# Fitting a minibinder to FlbT

The binder covers a largely hydrophobic patch of helices and adjoining loops on FlbT, a flagellar biosynthesis repressor from Rhodobacterales.

Target sequence: MALRLTLKPNEKIVINGCVIRNADRRQMLTIENHADIVRGVDLLDEGEAGSPVKNVYFFIQTALLTPAVRDELIPVIHKDLAKLVPVFHEEIGGHIFEAANHVSCRDFYKAMRALRPLIQYEARLLDMLQGKSDDAQVSAAAE

Starting binder, 64 residues with three helices: MSRRDARILLALLLFFAESGGDPEMVEEVKRELEAFDSADEEEREEILERAIEAFRRFRRRRRQ

Predicted starting complex, target first:
């Protein structure tokens, strides 16, 4: 059925592999039939793919957006997904198998969606490496 | 942080160390991973803190 999308000013969105940037005003689109839609917040720039999960997510994104290299990327994506399996325990790693199934079916959009929870989990863990402790941040706020 | 989360974070640090081409860092994180599996809760926290600090020093050196 129809899907309504509200676009923020200057938001980037992908519809069926076509990259669209909104103008400087909030806009509403109605998508009247099926389309594979990736919101700009779910797209990685090349510089953002600096972790194991984000690296494979970026390859899948490239397969979605760039048909010419798609067939070359599929075996690379499967190899990279397989490397992630021993990093994560079975409960968390289930997202990896779901993504692999979608890649085998050439549904790169669904493969990306399958990995987003793992990206969020990975980001939460890696946050420990980048910043001040929560205790230090709380103490600064209390002053 | 759960034992499970901490072990996964150590595995991610190993990935970064291998990608950065620092064999001393790789060996250090490998030793911490091996010790982690048999450690009690207090020792696991110490292992994780050491590994994070070592990784932060590694990143600072690369930025210089």
């Amino acid at each position: 059925m129809a899907l309504r999308l509200t676009l923020k000013p200057n938001e980037k969105i992908v519809i069926n592999g076509c990259v669209i940037r909104n103008a400087d005003r909030r806009q509403m689109l109605t998508i009247e039939n099926h389309a594979d839609i990736v919101r700009g917040v779910d797209l990685l720039d090349e510089g953002e793919a600096g972790s194991p999960v984000k690296n494979v997510y970026f390859f899948i994104q490239t397969a979605l957006l760039t048909p010419a290299v798609r067939d070359e990327l599929i075996p690379v994506i499967h190899k990279d997904l397989a490397k992630l399996v021993p990093v994560f325990h079975e409960e968390i790693g289930g997202h990896i198998f779901e993504a692999a199934n979608h890649v085998s079916c050439r549904d790169f959009y669904k493969a990306m969606r399958a990995l987003r929870p793992l990206i969020q989990y990975e980001a939460r863990l890696l946050d420990m490496l980048q910043g001040k402790s929560d205790d230090a941040q709380v103490s600064a706020a209390a002053e | 942080m759960s034992r499970r989360d901490a072990r996964i974070l150590l595995a991610l640090l190993l990935f970064f160390a291998e990608s950065g081409g620092d064999p001393e860092m790789v060996e250090e994180v490998k030793r911490e991973l091996e010790a982690f599996d048999s450690a009690d809760e207090e020792e696991r926290e110490e292992i994780l803190e050491r590994a994070i600090e070592a990784f932060r020093r590694f990143r600072r050196r690369r930025r210089q």

All structures and outcomes here are computed predictions, untested by experiment. Each mutant is made from, and compared with, the best binder so far, called the template. Mutated residues always belong to the binder, and their contact partners to the target.

## 1. Arg4→Pro, Phe15→Val, Ile52→Leu

Arg4 touches target His89 and forms a salt bridge with Glu91, Phe15 rests on Ser51 and Pro52, and Ile52 meets Leu129. What happens when all three change?

Prediction: The mutant ranks lower. Pro4 only grazes His89, Val15 keeps Pro52, and Leu52 keeps Leu129, while binder Leu12 and Leu13 lose packing. Proline may disturb helix 1, though its effect is not isolated.

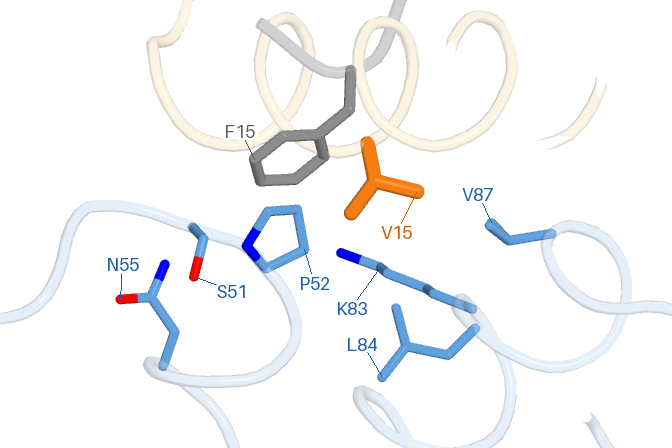
Phe15→Val near target Ser51 and Pro52, with the old side chain gray, the new orange and target residues blue. These views use one predicted model apiece and draw its polar contacts as dashes; the text counts only contacts that most of the models share.

## 2. Phe15→Val, Arg56→Lys

What if the same trimming of Phe15 accompanies a change to Arg56, which brushes target Met128, Leu129 and Gly131?

Prediction: The pair is about harmless, and the template stays. Val15 holds Pro52, and Lys56 reaches Ser133. Binder Leu12 and Leu13 lose the same packing as before, so the previous drop more likely involves position 4 or 52.

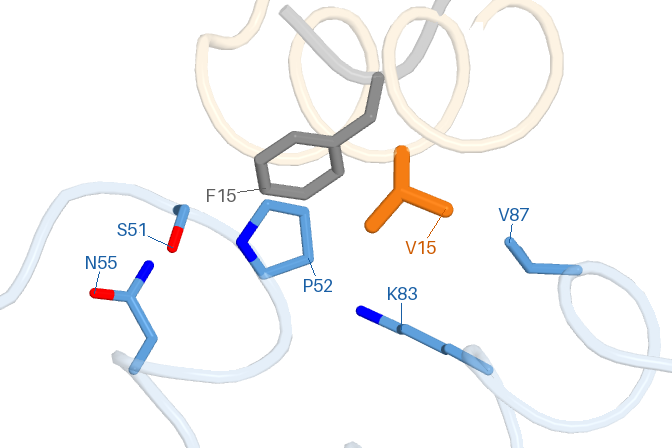
Phe15→Val near target Ser51, Pro52 and Val87.

## 3. Arg4→Lys, Phe16→Tyr

Arg4 engages target His89 and Glu91, while Phe16 lies against Ser51 and Leu126. How do close chemical relatives fare?

Prediction: They score below the template. Tyr16 hydrogen-bonds to the Gly50 backbone, but Lys4 has no lasting partner. The new bond may not repay the lost contacts.

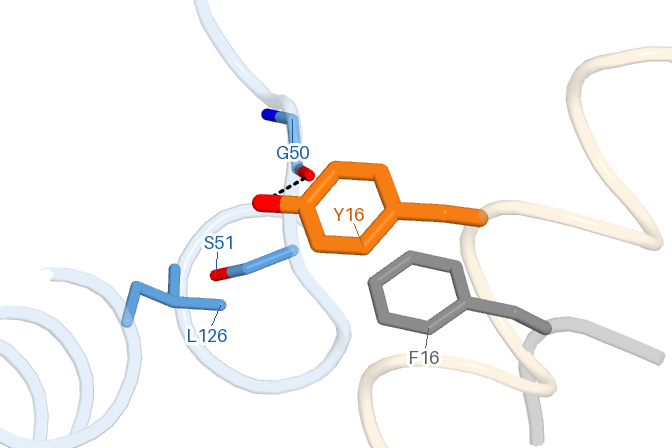
Phe16→Tyr near target Gly50, Ser51 and Leu126.

## 4. Ile8→Trp, Phe16→Asp, Arg59→His

Ile8 sits among target Phe88, His89, Tyr121 and Leu125, Phe16 touches Ser51 and Leu126, and Arg59 skims Gln130. What follows from changing bulk and charge together?

Prediction: This mutant ranks far worse and cannot be placed reliably. Crowding at position 8 and a charge beside hydrophobic Leu126 are both plausible causes.

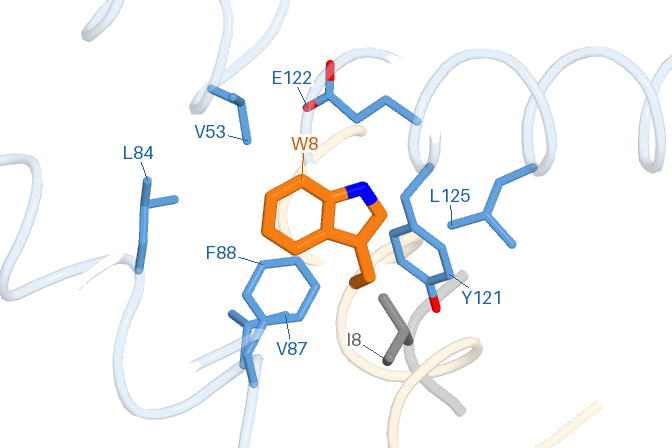
Ile8→Trp near target Phe88, Tyr121 and Leu125.

## 5. Phe55→Met

Phe55, in helix 3, leans on target Leu129. How does a flexible chain compare with the ring?

Prediction: Methionine ranks lower. It still touches Leu129, so the contacts leave the drop unexplained, although a rigid ring may pack more firmly.

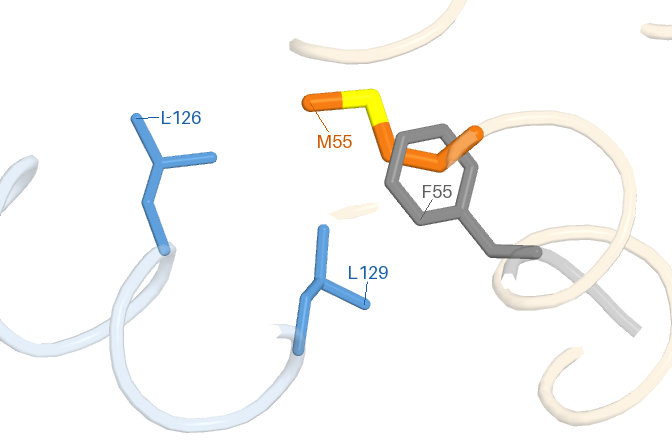
Phe55→Met near target Leu126 and Leu129.

## 6. Ile8→Val

Ile8 contacts target Phe88, His89, Tyr121 and Leu125. What does removing one carbon do?

Prediction: The mutant ranks higher and becomes the template. Val8 keeps all those partners except His89. Binder Phe16 gains target Pro52, while Phe15 releases Ser51. A smaller branched residue may let helix 1 settle more comfortably.

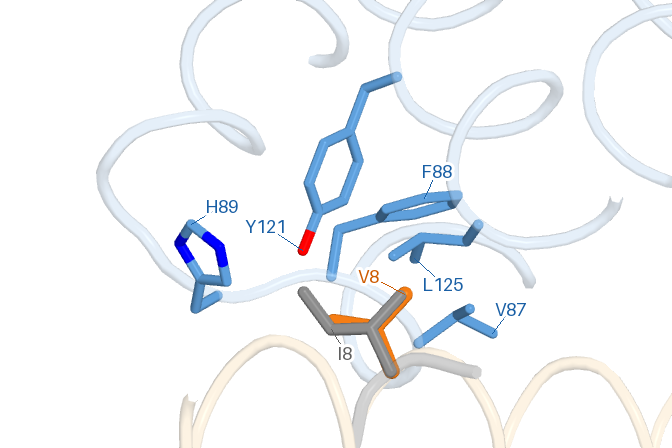
Ile8→Val near target Phe88, His89, Tyr121 and Leu125.

## 7. Ala11→Gly, Glu32→Phe, Arg56→Lys

Ala11 touches target Val87, and Glu32 in helix 2 has no stable partner. Arg56 now meets Ser133 and hydrogen-bonds to the Leu129 backbone. Where does this trio rank?

Prediction: About level, so the template stays. Gly11 grazes Val87, Lys56 brushes Lys132, and Phe32 stays free of the target. The lost contacts seem dispensable here.

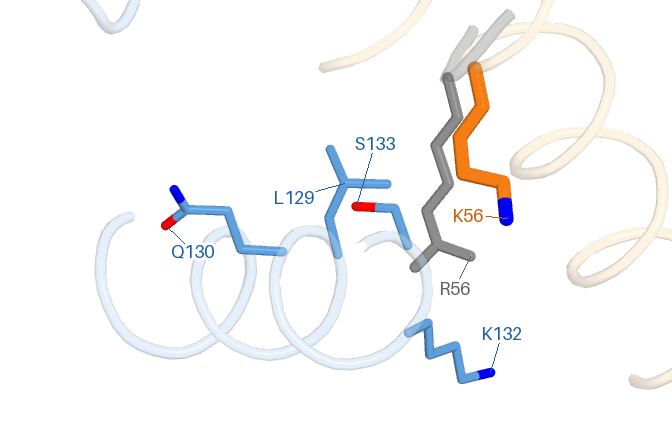
Arg56→Lys near target Leu129, Lys132 and Ser133.

## 8. Asp5→Glu, Arg7→Glu, Glu49→Arg

Asp5 hydrogen-bonds to target Tyr121 and touches Leu125, Arg7 skims Pro86, and Glu49 has no regular partner. What do a longer acid and two charge reversals bring?

Prediction: The mutant scores far below the template, with no dependable binding geometry. Glutamate might misplace the Tyr121 bond, but either reversal could also be responsible.

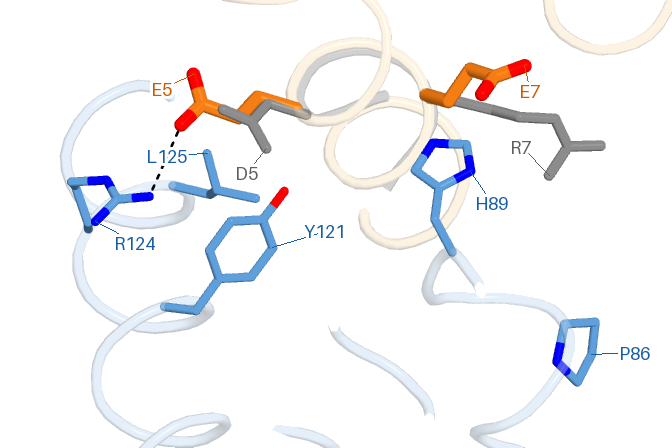
Asp5→Glu and Arg7→Glu near target Pro86, Tyr121 and Arg124.

## 9. Val8→Thr, Arg56→Trp

Val8 nestles against target Phe88, Tyr121 and Leu125, while Arg56 holds the Leu129 backbone and Ser133. What comes of introducing a hydroxyl and an indole?

Prediction: The pair is helpful and enters the template. Thr8, shaped like valine, keeps the same partners, and Trp56 lies on Leu129. Binder Phe15 gains Lys83 as Phe16 loses Ser51. Covering Leu129 may help, but neither mutation can claim the gain alone.

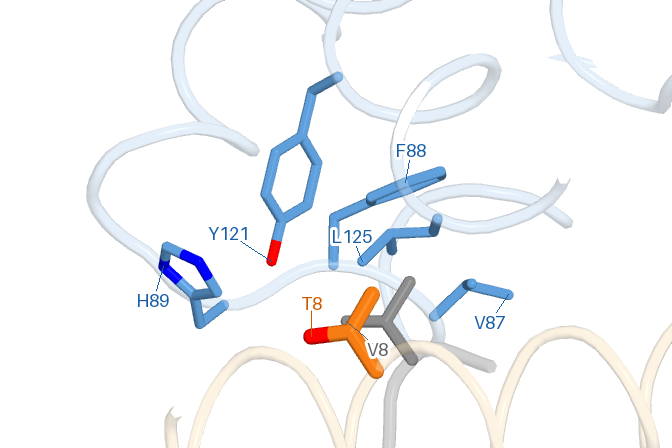
Val8→Thr near target Phe88, Tyr121 and Leu125.

## 10. Met1→Phe, Leu12→Trp

Met1, in the opening loop, touches target Met128, and Leu12 meets Val87, Glu122 and Leu125. How do aromatics fare here?

Prediction: They rank worse. Phe1 keeps Met128, and Trp12 adds Pro52, Phe88, Leu129 and a hydrogen bond to Glu122. Yet binder Asp5 and Thr8 lose Leu125, and Phe16 loses Leu126, suggesting that the indole props its neighbours away.

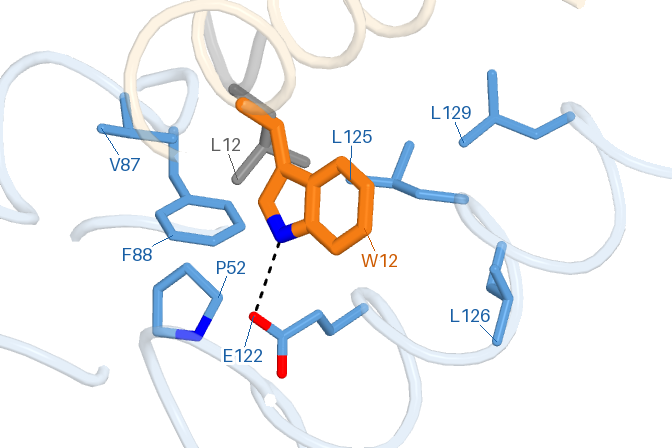
Leu12→Trp near target Pro52, Phe88, Glu122 and Leu125.

## 11. Ile52→Leu, Trp56→Lys

Both original residues touch target Leu129, and Ile52 also reaches Lys132. What does remodelling this face of helix 3 do?

Prediction: It is harmful. Leu52 keeps both partners, while Lys56 turns to Ser133. Reduced cover on Leu129 or the altered branching at binder position 52 could account for it.

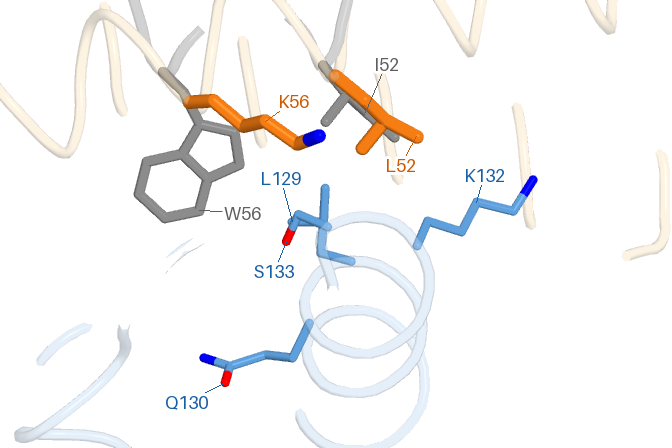
Trp56→Lys and Ile52→Leu near target Leu129, Lys132 and Ser133.

## 12. Met1→Pro, Arg4→Pro, Thr8→Val

Met1 meets target Met128, Arg4 engages His89 and Glu91, and Thr8 touches Phe88, Tyr121 and Leu125. What if two prolines accompany a return to valine?

Prediction: The mutant ranks far lower. Packing at these positions persists, but the Glu91 salt bridge goes, and binder Phe15 loses Lys83, Leu84 and Val87. The prolines may distort the start of helix 1.

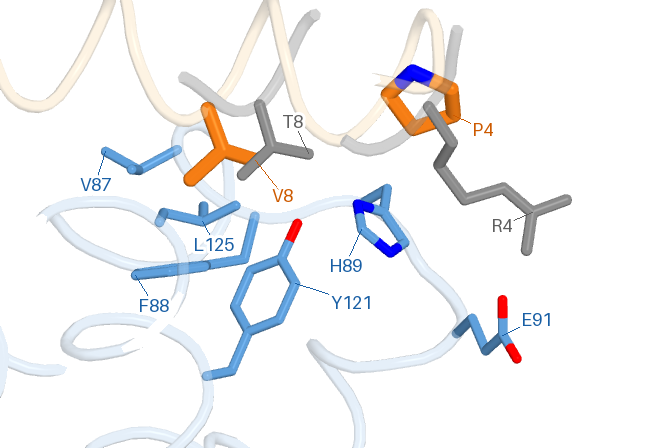
Thr8→Val and Arg4→Pro near target Phe88, His89 and Glu91.

## 13. Gly20→Ala

Gly20, in helix 1, makes no lasting target contact. What does a methyl group change?

Prediction: The rank is essentially unchanged, and the template stays. Ala20 also finds no partner, which probably explains the indifference.

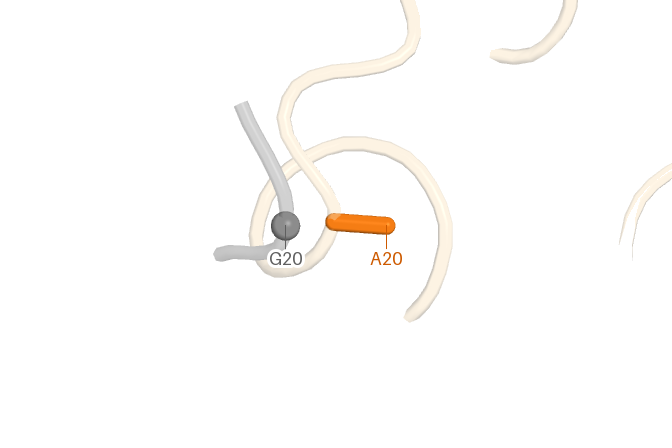
Gly20→Ala, with no target residue near enough to draw.

## 14. Arg4→Asn, Leu12→Ile

Arg4 pairs with target Glu91 and touches His89, while Leu12 contacts Val87, Glu122 and Leu125. How do a neutral amide and an isomer compare?

Prediction: They score about even with the template, which stays. Asn4 keeps His89, Ile12 moves to Pro52, and binder Phe15 loses packing. The salt bridge appears optional.

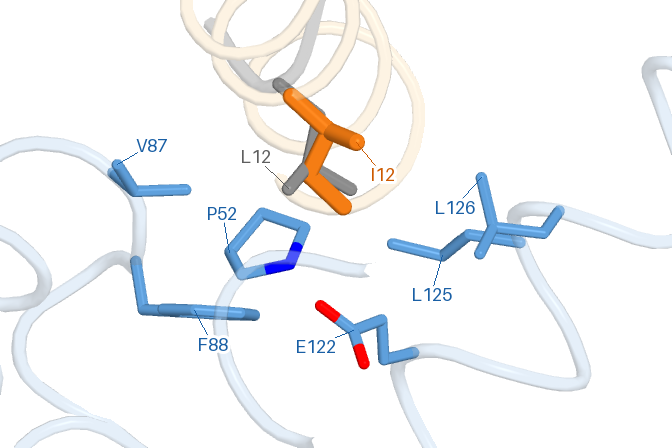
Leu12→Ile near target Pro52, Val87 and Leu125.

## 15. Phe15→Val, Phe16→Met, Trp56→Lys

Phe15 spans target Pro52, Lys83, Leu84 and Val87, Phe16 meets Pro52 and Leu126, and Trp56 covers Leu129. What happens without these three aromatics?

Prediction: The mutant scores above the template and replaces it. Val15 and Met16 share Pro52, and Lys56 lies along Leu129, hydrogen-bonding to its backbone. Binder Thr8 gains Val87, and Leu12 gains Phe88. Slimmer side chains may seat helix 1 better, though the credit belongs to the combination.

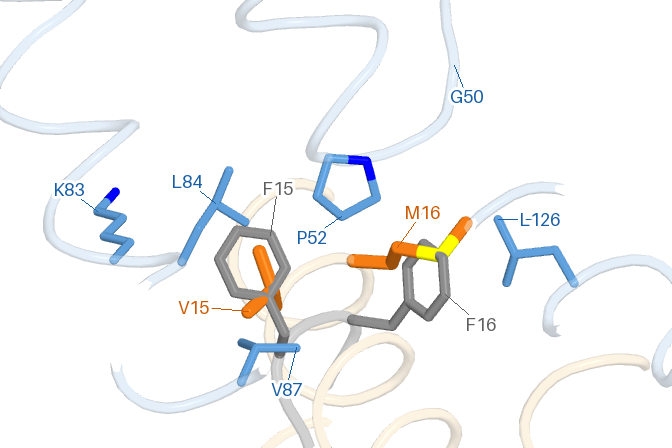
Phe15→Val and Phe16→Met near target Pro52, Val87 and Leu126.

## 16. Glu49→Lys

Glu49, in helix 3, has no persistent target partner. Does reversing its charge matter?

Prediction: The reversal is about harmless, and the template stays. Lys49 is similarly unengaged, hinting that mutant 8 suffers mainly from its helix 1 mutations.

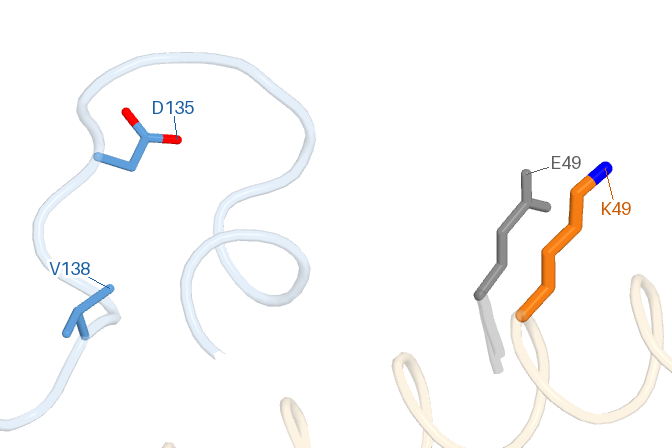
Glu49→Lys with target Asp135 and Val138.

## 17. Met1→Arg, Ile52→Trp

Met1 rests on target Met128, and Ile52 on Leu129. What do added charge and bulk bring?

Prediction: The mutant ranks worse, and the binder shifts. Arg1 lies near the like-charged Lys132, while Trp52 keeps Leu129 and hydrogen-bonds to Ser133. Binder Leu12 trades Phe88 and Leu125 for Leu126. Repulsion, crowding or both may drive the movement.

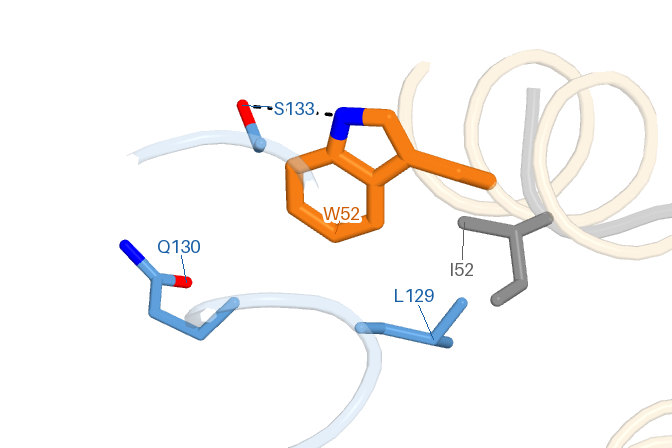
Ile52→Trp near target Leu129, Gln130 and Ser133.

## 18. Asp5→Thr, Lys56→Ile

Asp5 hydrogen-bonds to target Tyr121, and Lys56 to the Leu129 backbone. How do uncharged, branched replacements fare?

Prediction: They score below the template. The binder moves, with Thr5 touching Met128 and Ile56 left without a stable partner. The lost hydrogen bonds may have helped align the helices.

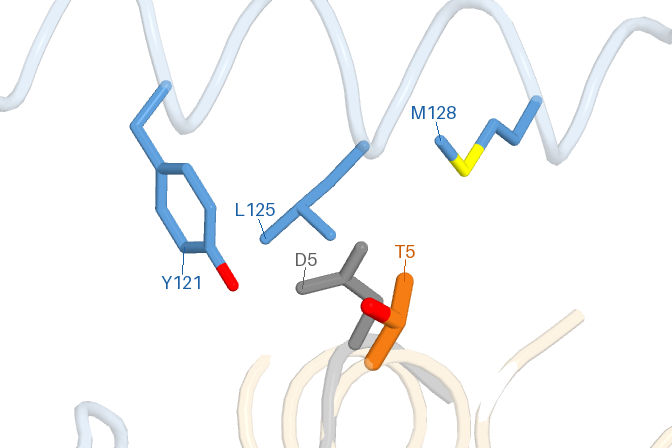
Asp5→Thr near target Tyr121, Leu125 and Met128.

## What FlbT wants from a binder

Mutant 15 is the best overall, ranking far above the start with a confidently predicted interface. It carries Ile8→Thr, Phe15→Val, Phe16→Met and Arg56→Lys.

Final sequence: MSRRDARTLLALLLVMAESGGDPEMVEEVKRELEAFDSADEEEREEILERAIEAFKRFRRRRRQ

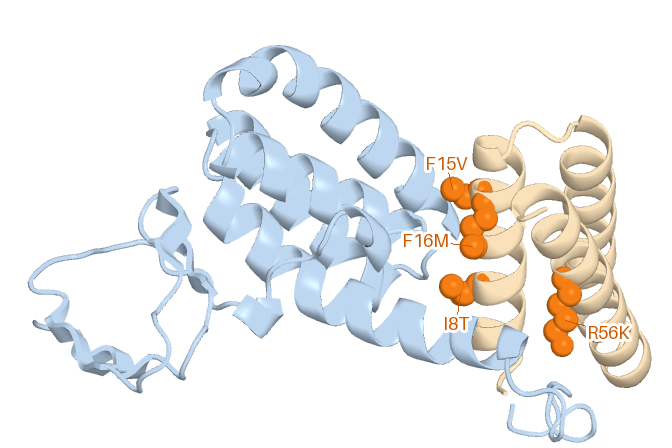
The final complex, with the target pale blue, the binder pale orange and side chains that differ from the start as orange spheres.

The predictions favor a binder whose helix 1 presents modestly sized side chains. Position 8 suits valine or threonine against target Phe88, Tyr121 and Leu125, with binder Leu12 alongside and Asp5 hydrogen-bonding to Tyr121. Binder Val15 and Met16 cover target Pro52, and Met1 covers target Met128.

Around target Leu129, they favor hydrophobic binder residues Leu13, Ile52 and Phe55, plus a side chain at 56 that can reach it. Binder positions 20, 32 and 49 seem tolerant.

Mutants with proline at 4, tryptophan at 8, 12 or 52, or a replacement for Met1 or Asp5 all rank lower, though always in combination with other mutations. Phe55→Met ranks lower by itself. Overall, the predictions favor a snug fit across both contacting helices over added bulk.